# Fitting a minibinder to a DUF4440 domain protein

How can a small helical protein meet a surface that is oily, charged and lined with backbone hydrogen-bonding groups all at once? That is the problem posed by this site on a DUF4440 domain-containing protein from Sphingomonadales. Aromatic rings lie near acidic and basic side chains, and burying a polar group usually costs energy unless it finds a partner.

Target sequence: MKGLAGIAIIVAIWSSIPGPATSAPAQDDAAKWRADLVAFADRFDRAQLAKDRAALEDMIADDLIFIDRSGARSGKEAFIEGWTRPRVHYDPVVLIDRIVVPLGADSGIVTAETTLGGISDGVRFTSRFRFADTFKRIRGRWQAVHIQVTGLPAPPAP

Starting binder, 70 residues: SPEARAAADAEATAFRREVARRVRKLGKEVGGLMFFMDPEDVLRVLLRKKELSPEDRREARALLRRYRAL

Structure prediction before any mutation:
């Protein structure tokens, strides 16, 4: 007995048809917009971890609203002063579940989860949180206009 | 009862806010620590500082004990 149970797999891959010219430029523009914002967000995160006051002064709007892990609200000067404290040192971070939310051509939200670690005044700390940074582009320059941090519990031990 | 639980939750919330307020008054650098640290870790940092007055040190220890009891 020679039973061949043939399963006909119809695979039609037609990916070589170019889209309309107007569609292709729009997709490229959206991808470039997203990449530009992500690159800025990466520079912003690096400036925070490096305690680069001059870069942060340029990257943050004068009327910033910052809502910290405790729920307290503060502005640009306090944000920079707090992040750049002399006796704090930050570990490198890994971002998890990063999401970019367009709010138009000149604004967007970048959110992610992270665990920030470091040493402050000789004390090791670790803080897991989700952040949402709202950026606005003015005259071709991105700036942070709203930052919110929400604390997350540590993952349970296995 | 649900009413008793809601009252206990409200009291715990008010207590955590009071702890945060008192922690913020223990030093200029505390604000930056509160950006991303729990009050427990902030209190641990403060308690290592030599310049903390004896009164502030007693308060920090008391706050830490009460916070851990939550």
């Amino acid at each position: 007995m020679k039973g061949l149970a043939g399963i006909a797999i119809i695979v039609a891959i037609w990916s070589s048809i170019p889209g309309p010219a107007t569609s292709a430029p729009a997709q490229d523009d959206a991808a470039k917009w997203r990449a530009d914002l992500v690159a800025f967000a990466d520079r912003f995160d690096r400036a925070q971890l490096a305690k680069d006051r001059a870069a942060l002064e340029d990257m943050i709007a004068d009327d910033l609203i910052f809502i910290d892990r405790s729920g307290a609200r503060s502005g640009k000067e306090a944000f920079i002063e707090g992040w750049t404290r002399p006796r704090v040192h930050y570990d490198p971070v890994v971002l998890i579940d990063r999401i970019v939310v367009p709010l138009g051509a000149d604004s967007g939200i970048v959110t992610a989860e992270t665990t920030l670690g470091g040493i402050s005044d000789g004390v090791r700390f670790t803080s897991r949180f989700r952040f949402a940074d709202t950026f606005k582009r003015i005259r071709g320059r991105w700036q942070a206009v709203h930052i919110q941090v929400t604390g997350l519990p540590a993952p349970p031990a296995p | 009862s649900p009413e008793a639980r809601a009252a206990a939750d409200a009291e715990a919330t008010a207590f955590r806010r009071e702890v945060a307020r008192r922690v913020r008054k223990l030093g200029k650098e505390v604000g930056g620590l509160m950006f991303f640290m729990d009050p427990e870790d902030v209190l641990r940092v403060l308690l290592r500082k030599k310049e903390l007055s004896p009164e502030d040190r007693r308060e920090a220890r008391a706050l830490l004990r009460r916070y851990r009891a939550l």

All structures and effects on binding here are computed, not measured. Each step mutates the binder and is compared with the working design, the best so far.

## 1. P2D+M34A+F36I

Q: Binder P2 makes no steady contact, M34 grazes target D68, R69 and S70, and F36 rests against target W83, Y90, L116, F125 and F129. What does P2D+M34A+F36I do?

A: Predicted binding is about unchanged, so the starting design stays. D2 and A34 make no steady contact. I36 keeps target W83, L116 and a backbone hydrogen bond to S127 but loses the rest, and binder F35 leaves target A78 and F79. The contacts do not explain why these losses cost so little.

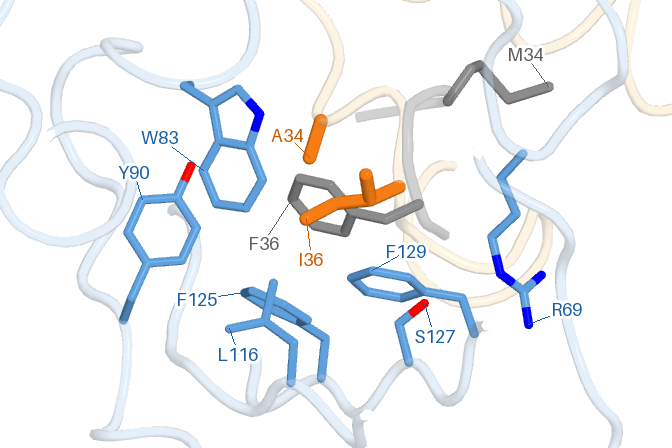
F36I and M34A near target R69, W83 and L116, with old side chains gray, new ones orange and target residues blue. Here and below, any dashes link polar atoms that lie close in one sampled model; the text counts only contacts that most of the models share.

## 2. D41F+R44E+K49A

Q: In the third helix, binder D41 brushes target T126 and R44 brushes V123 and R124. Binder K49 forms a salt bridge with target D121, close to the like-charged R87. How does D41F+R44E+K49A fare?

A: It is a poorer predicted binder and is dropped. It cannot be placed reliably on the target. Losing the salt bridge may contribute, but no mutation is isolated.

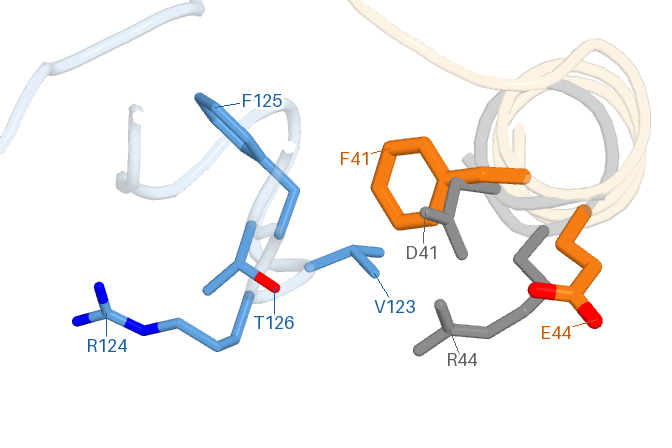
D41F and R44E beside target V123, R124, F125 and T126.

## 3. L33A+F35Q+D38R

Q: Binder L33 leans on target R85, F35 lies among target F66, D68, A78, F79, G82 and W83, and D38 pairs with target R69. What follows from L33A+F35Q+D38R?

A: The predicted effect is positive, and this becomes the working design. A33 only skims target R85. Q35 keeps target F66, D68 and the backbone-to-backbone hydrogen bond with R69, and adds a hydrogen bond to the backbone of A78. R38 trades the salt bridge for a hydrogen bond to the target T126 backbone.

Binder F36 also shifts, leaving target Y90, L116 and F125 for F66 and V149. The new hydrogen bonds may fix the binder's position more precisely, though no single mutation can take the credit.

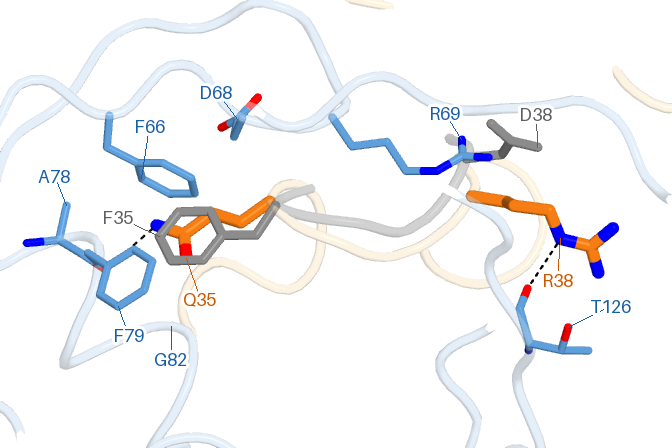
F35Q and D38R with target F66, D68, R69, A78 and T126.

## 4. M37E

Q: Binder M37, in the loop after the second helix, sits against target S120 and F125. What happens with M37E?

A: The predicted effect is strongly negative, with no dependable bound arrangement, and M37 stays. Glutamate probably puts a charge against the target's F125 ring, where it would shed water without adequate compensation.

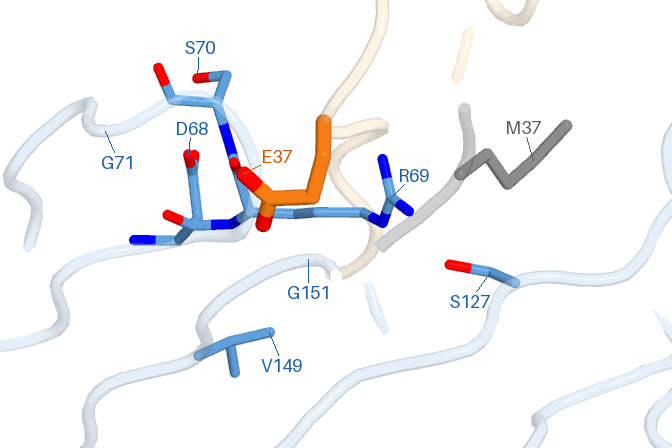
M37E, laid onto the earlier design's pose, with target D68, R69, S70 and S127.

## 5. M34H+R38Y+R48Y

Q: Binder M34 now contacts target S70, R38 bonds to the target T126 backbone, and R48 lies along target V123. What comes of M34H+R38Y+R48Y?

A: The variant is a far poorer predicted binder and is set aside. Its placement is uncertain. Tyrosine may be unable to reproduce the backbone bond of the flexible R38, but the other mutations could also be responsible.

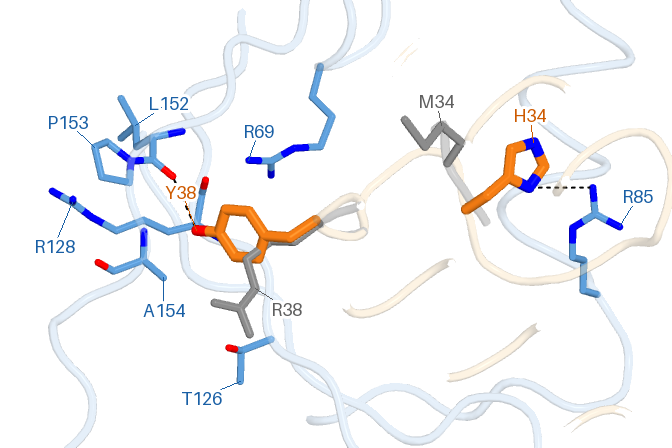
R38Y and M34H near target R69, R85, T126 and R128.

## 6. V30L+P39L+R48F

Q: Binder V30 and P39 lightly touch target R85 and R69, respectively, while R48 rests on target V123. Does V30L+P39L+R48F matter?

A: The predicted effect is roughly neutral, and the working design stands. L30 grazes target R85 and D121, L39 has no steady partner, and F48 retains V123. This suggests that a ring can supply the nonpolar surface offered by arginine's long stem.

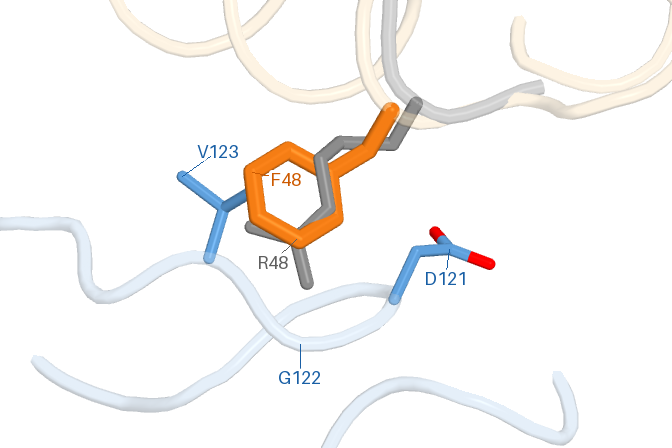
R48F beside target D121, G122 and V123.

## 7. G31D+R38Y+R44M

Q: Binder G31 has no steady contact, R38 bonds to target T126, and R44 now lies against target V123. What is the effect of G31D+R38Y+R44M?

A: It is sharply negative in the prediction, and nothing is kept. The binder's position cannot be established. R38Y recurs from step 5, making it a suspect, although replacing the tiny G31 could also disturb the binder's own shape.

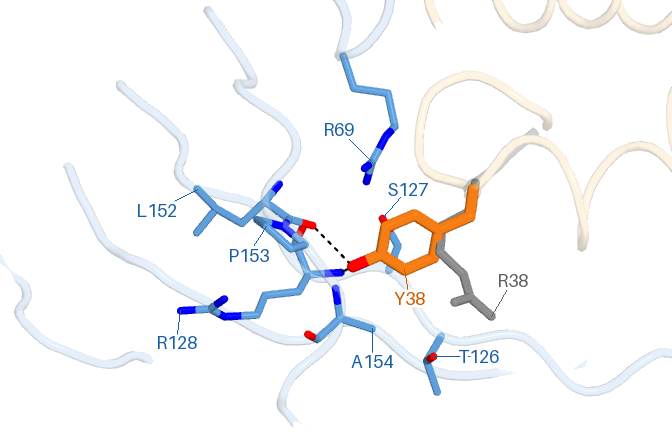
R38Y near target R69, T126, S127 and R128.

## 8. V30Y+M34F+R38P

Q: Binder V30 skims target R85, M34 meets target S70, and R38 reaches the target T126 backbone. Where does V30Y+M34F+R38P lead?

A: To a much poorer predicted binder, which is discarded. Y30 makes no steady contact, F34 lies against target R85 instead of S70, and P38 touches target S127. Proline cannot donate a hydrogen bond and restricts the loop, either of which may contribute.

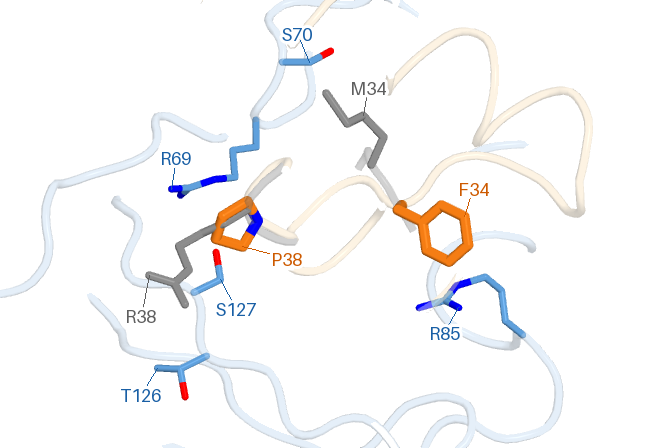
R38P and M34F with target S70, R85, T126 and S127.

## 9. Q35V+M37L+R38F

Q: Binder Q35 and R38 bond to the target backbone, and M37 contacts target S120 and F125. How does Q35V+M37L+R38F compare?

A: The predicted effect is heavily negative, so the working design remains. No trustworthy complex emerges. Neither valine nor phenylalanine has a side chain that forms hydrogen bonds, so losing the links to target A78 and T126 is a plausible cause.

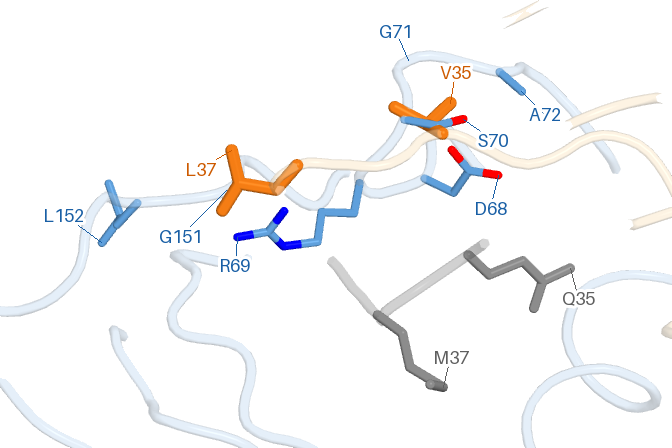
Q35V and M37L, laid onto the earlier design's pose, near target D68, R69 and S70.

## 10. G31W+Q35S+R38Y

Q: Binder G31 lacks a steady partner, while the Q35 and R38 side chains reach target A78 and T126. What about G31W+Q35S+R38Y?

A: This is a far poorer predicted binder, with no reliable placement, and it is not kept. Serine is polar but may be too short to stand in for glutamine. The bulky W31 and the recurring Y38 are other possible causes.

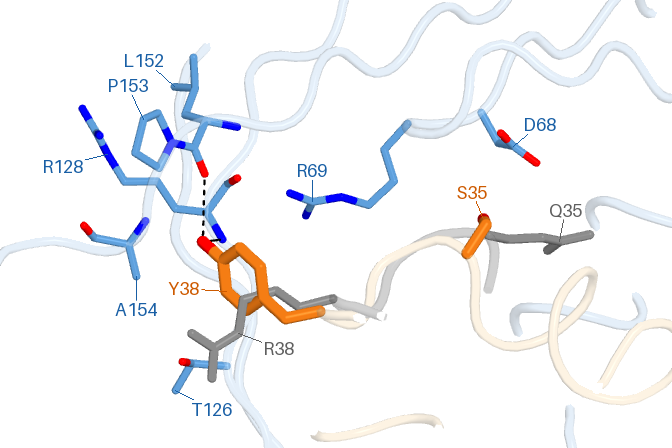
R38Y and Q35S with target D68, R69, T126 and R128.

## 11. M37L

Q: Binder M37 lies against target S120 and F125. What does M37L do by itself?

A: Predicted binding hardly moves, and methionine is retained. L37 keeps target F125 but loses S120. Together with step 4, this suggests that the position suits a nonpolar side chain. It also points to Q35V, R38F or the combination as the trouble in step 9.

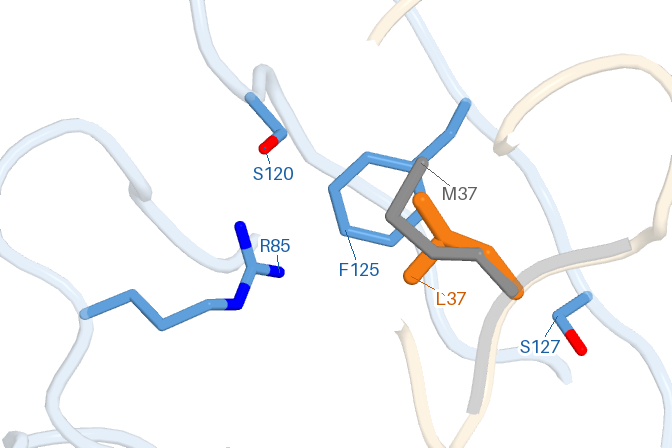
M37L beside target S120, F125 and S127.

## 12. P39I+R44F+R48M

Q: Binder P39 brushes target R69, and R44 and R48 both rest on target V123. How does P39I+R44F+R48M turn out?

A: The predicted effect is severely negative, the bound position is unresolved, and the variant is dropped. Step 6 tolerates other nonpolar residues at 39 and 48, so suspicion leans toward R44F or the loss of both arginines together.

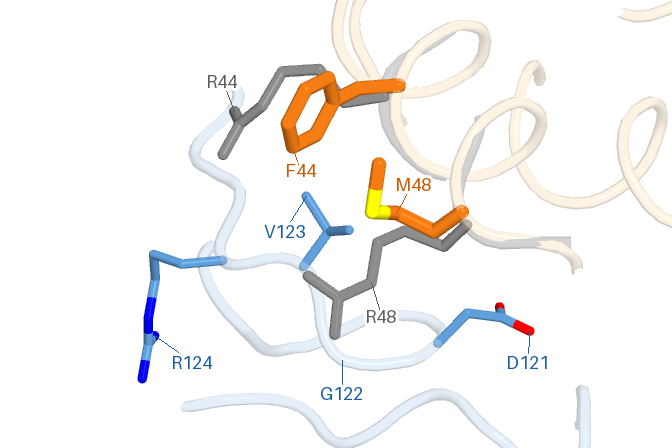
R48M and R44F near target D121, V123 and R124.

## 13. A33L+F36V+D41A

Q: Binder A33 grazes target R85, F36 nestles among target F66, F79, W83, F129 and V149, and D41 contacts target F125. What results from A33L+F36V+D41A?

A: A poorer predicted binder, which is not carried forward. L33 regains fuller contact with target R85, while A41 only brushes V123 and F125. V36 touches target W83 and L116 and keeps the backbone bond to S127. Valine may underfill this hydrophobic pocket, but isoleucine has the same partners without penalty in step 1, so the other mutations or the changed surroundings may matter.

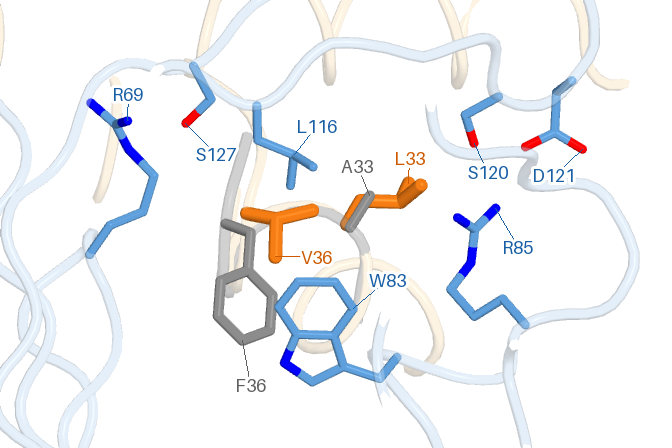
F36V and A33L with target W83, R85, L116 and S127.

## 14. R24P+Q35L+F36T

Q: Binder R24 now only skims target S70 and A72. Q35 bonds to target R69 and A78, and F36 occupies the aromatic pocket. What does R24P+Q35L+F36T bring?

A: The predicted effect is negative, leaving the working design as it is. P24 has no steady contact. L35 keeps only target F66, losing its hydrogen bonds, and T36 meets target W83 and L116 while still bonding to S127. The lost bonds and a small polar residue in an oily pocket are both plausible costs.

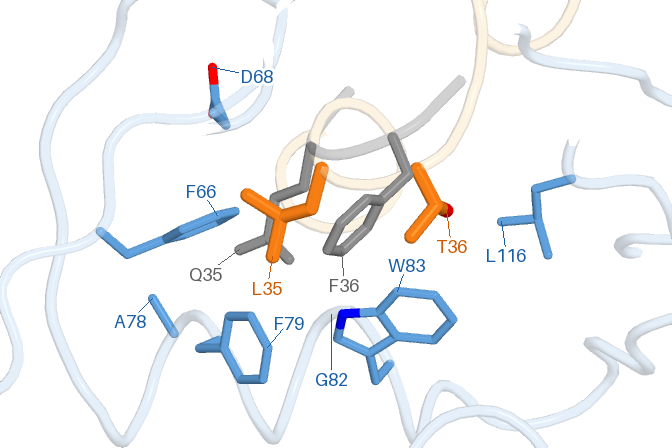
F36T and Q35L among target F66, D68, A78, W83 and L116.

## 15. R24P

Q: Binder R24, early in the second helix, makes light contact with target S70 and A72. What does R24P do alone?

A: It gives a far better predicted binder and becomes the working design. P24 has no steady target contact, though binder F36 gains target L116. The contacts hardly explain so large a gain; proline may favor a useful backbone shape near the start of the helix. The loss in step 14 therefore appears to come from Q35L, F36T or both.

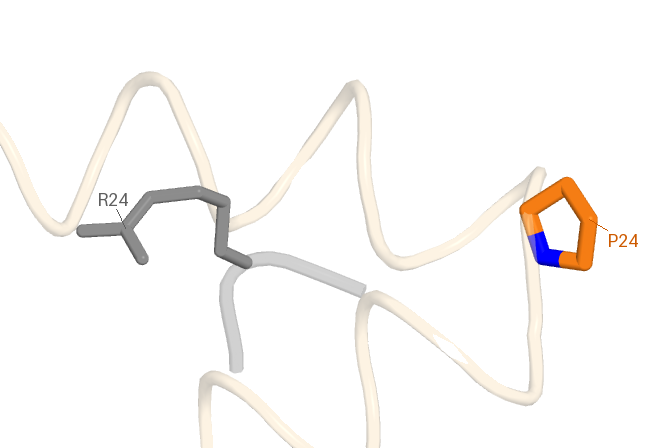
R24P, with the old binder laid onto the new pose and no target residue close enough to be drawn.

## 16. R16M+V23S+R66K

Q: Binder R16 brushes target S70, while binder V23 and R66 have no steady contact. What is the result of R16M+V23S+R66K?

A: The predicted effect is positive, and all three are kept. None of the new residues touches the target steadily. Elsewhere, binder M34 gains contact with target S70 and F36 loses L116. Serine can cap a helix, so S23 might steady the turn before P24, but the contacts leave the cause open.

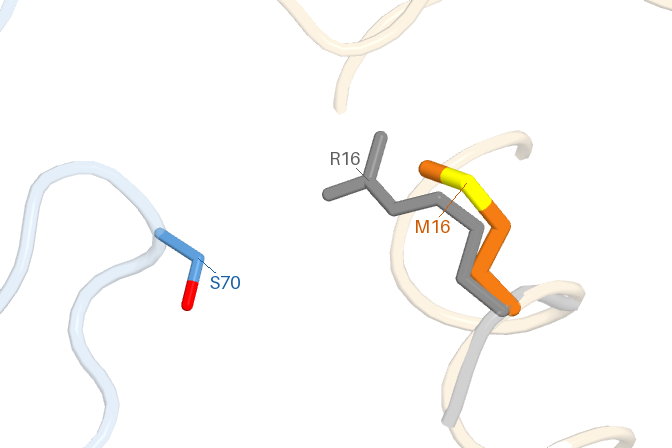
R16M near target S70.

## What this target wants

The best design comes from step 16 and carries R16M+V23S+R24P+L33A+F35Q+D38R+R66K. It is a far better predicted binder than the start, with a confidently modelled interface.

Final binder: SPEARAAADAEATAFMREVARRSPKLGKEVGGAMQFMRPEDVLRVLLRKKELSPEDRREARALLRKYRAL

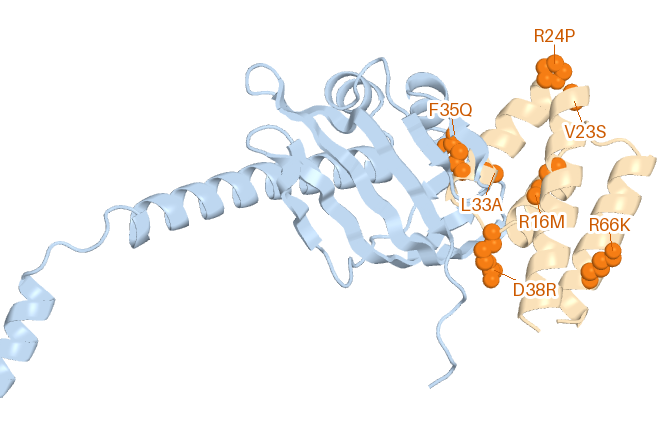
The whole final complex, with the target pale blue, the binder pale orange and side chains that differ from the start as orange spheres.

The predictions favor an interface centered on binder positions 35 to 38, with hydrophobic contacts flanked by hydrogen bonds to the target backbone. Glutamine at 35 reaches target A78, and arginine at 38 reaches target T126. Phenylalanine at 36 fills the pocket around target W83, although isoleucine is tolerated in the starting background. Position 37 suits methionine or leucine against target F125.

Around this center, binder R17 and M34 meet target S70, binder R44, V45 and R48 cover target V123, and binder K49 pairs with target D121. Proline at 24 is favored despite making no steady contact.

The clearest thing to avoid is glutamate at 37. The predictions also disfavor variants with rings at 38, replacements for Q35 or R44, or valine or threonine at 36, though each of these appears only alongside other mutations.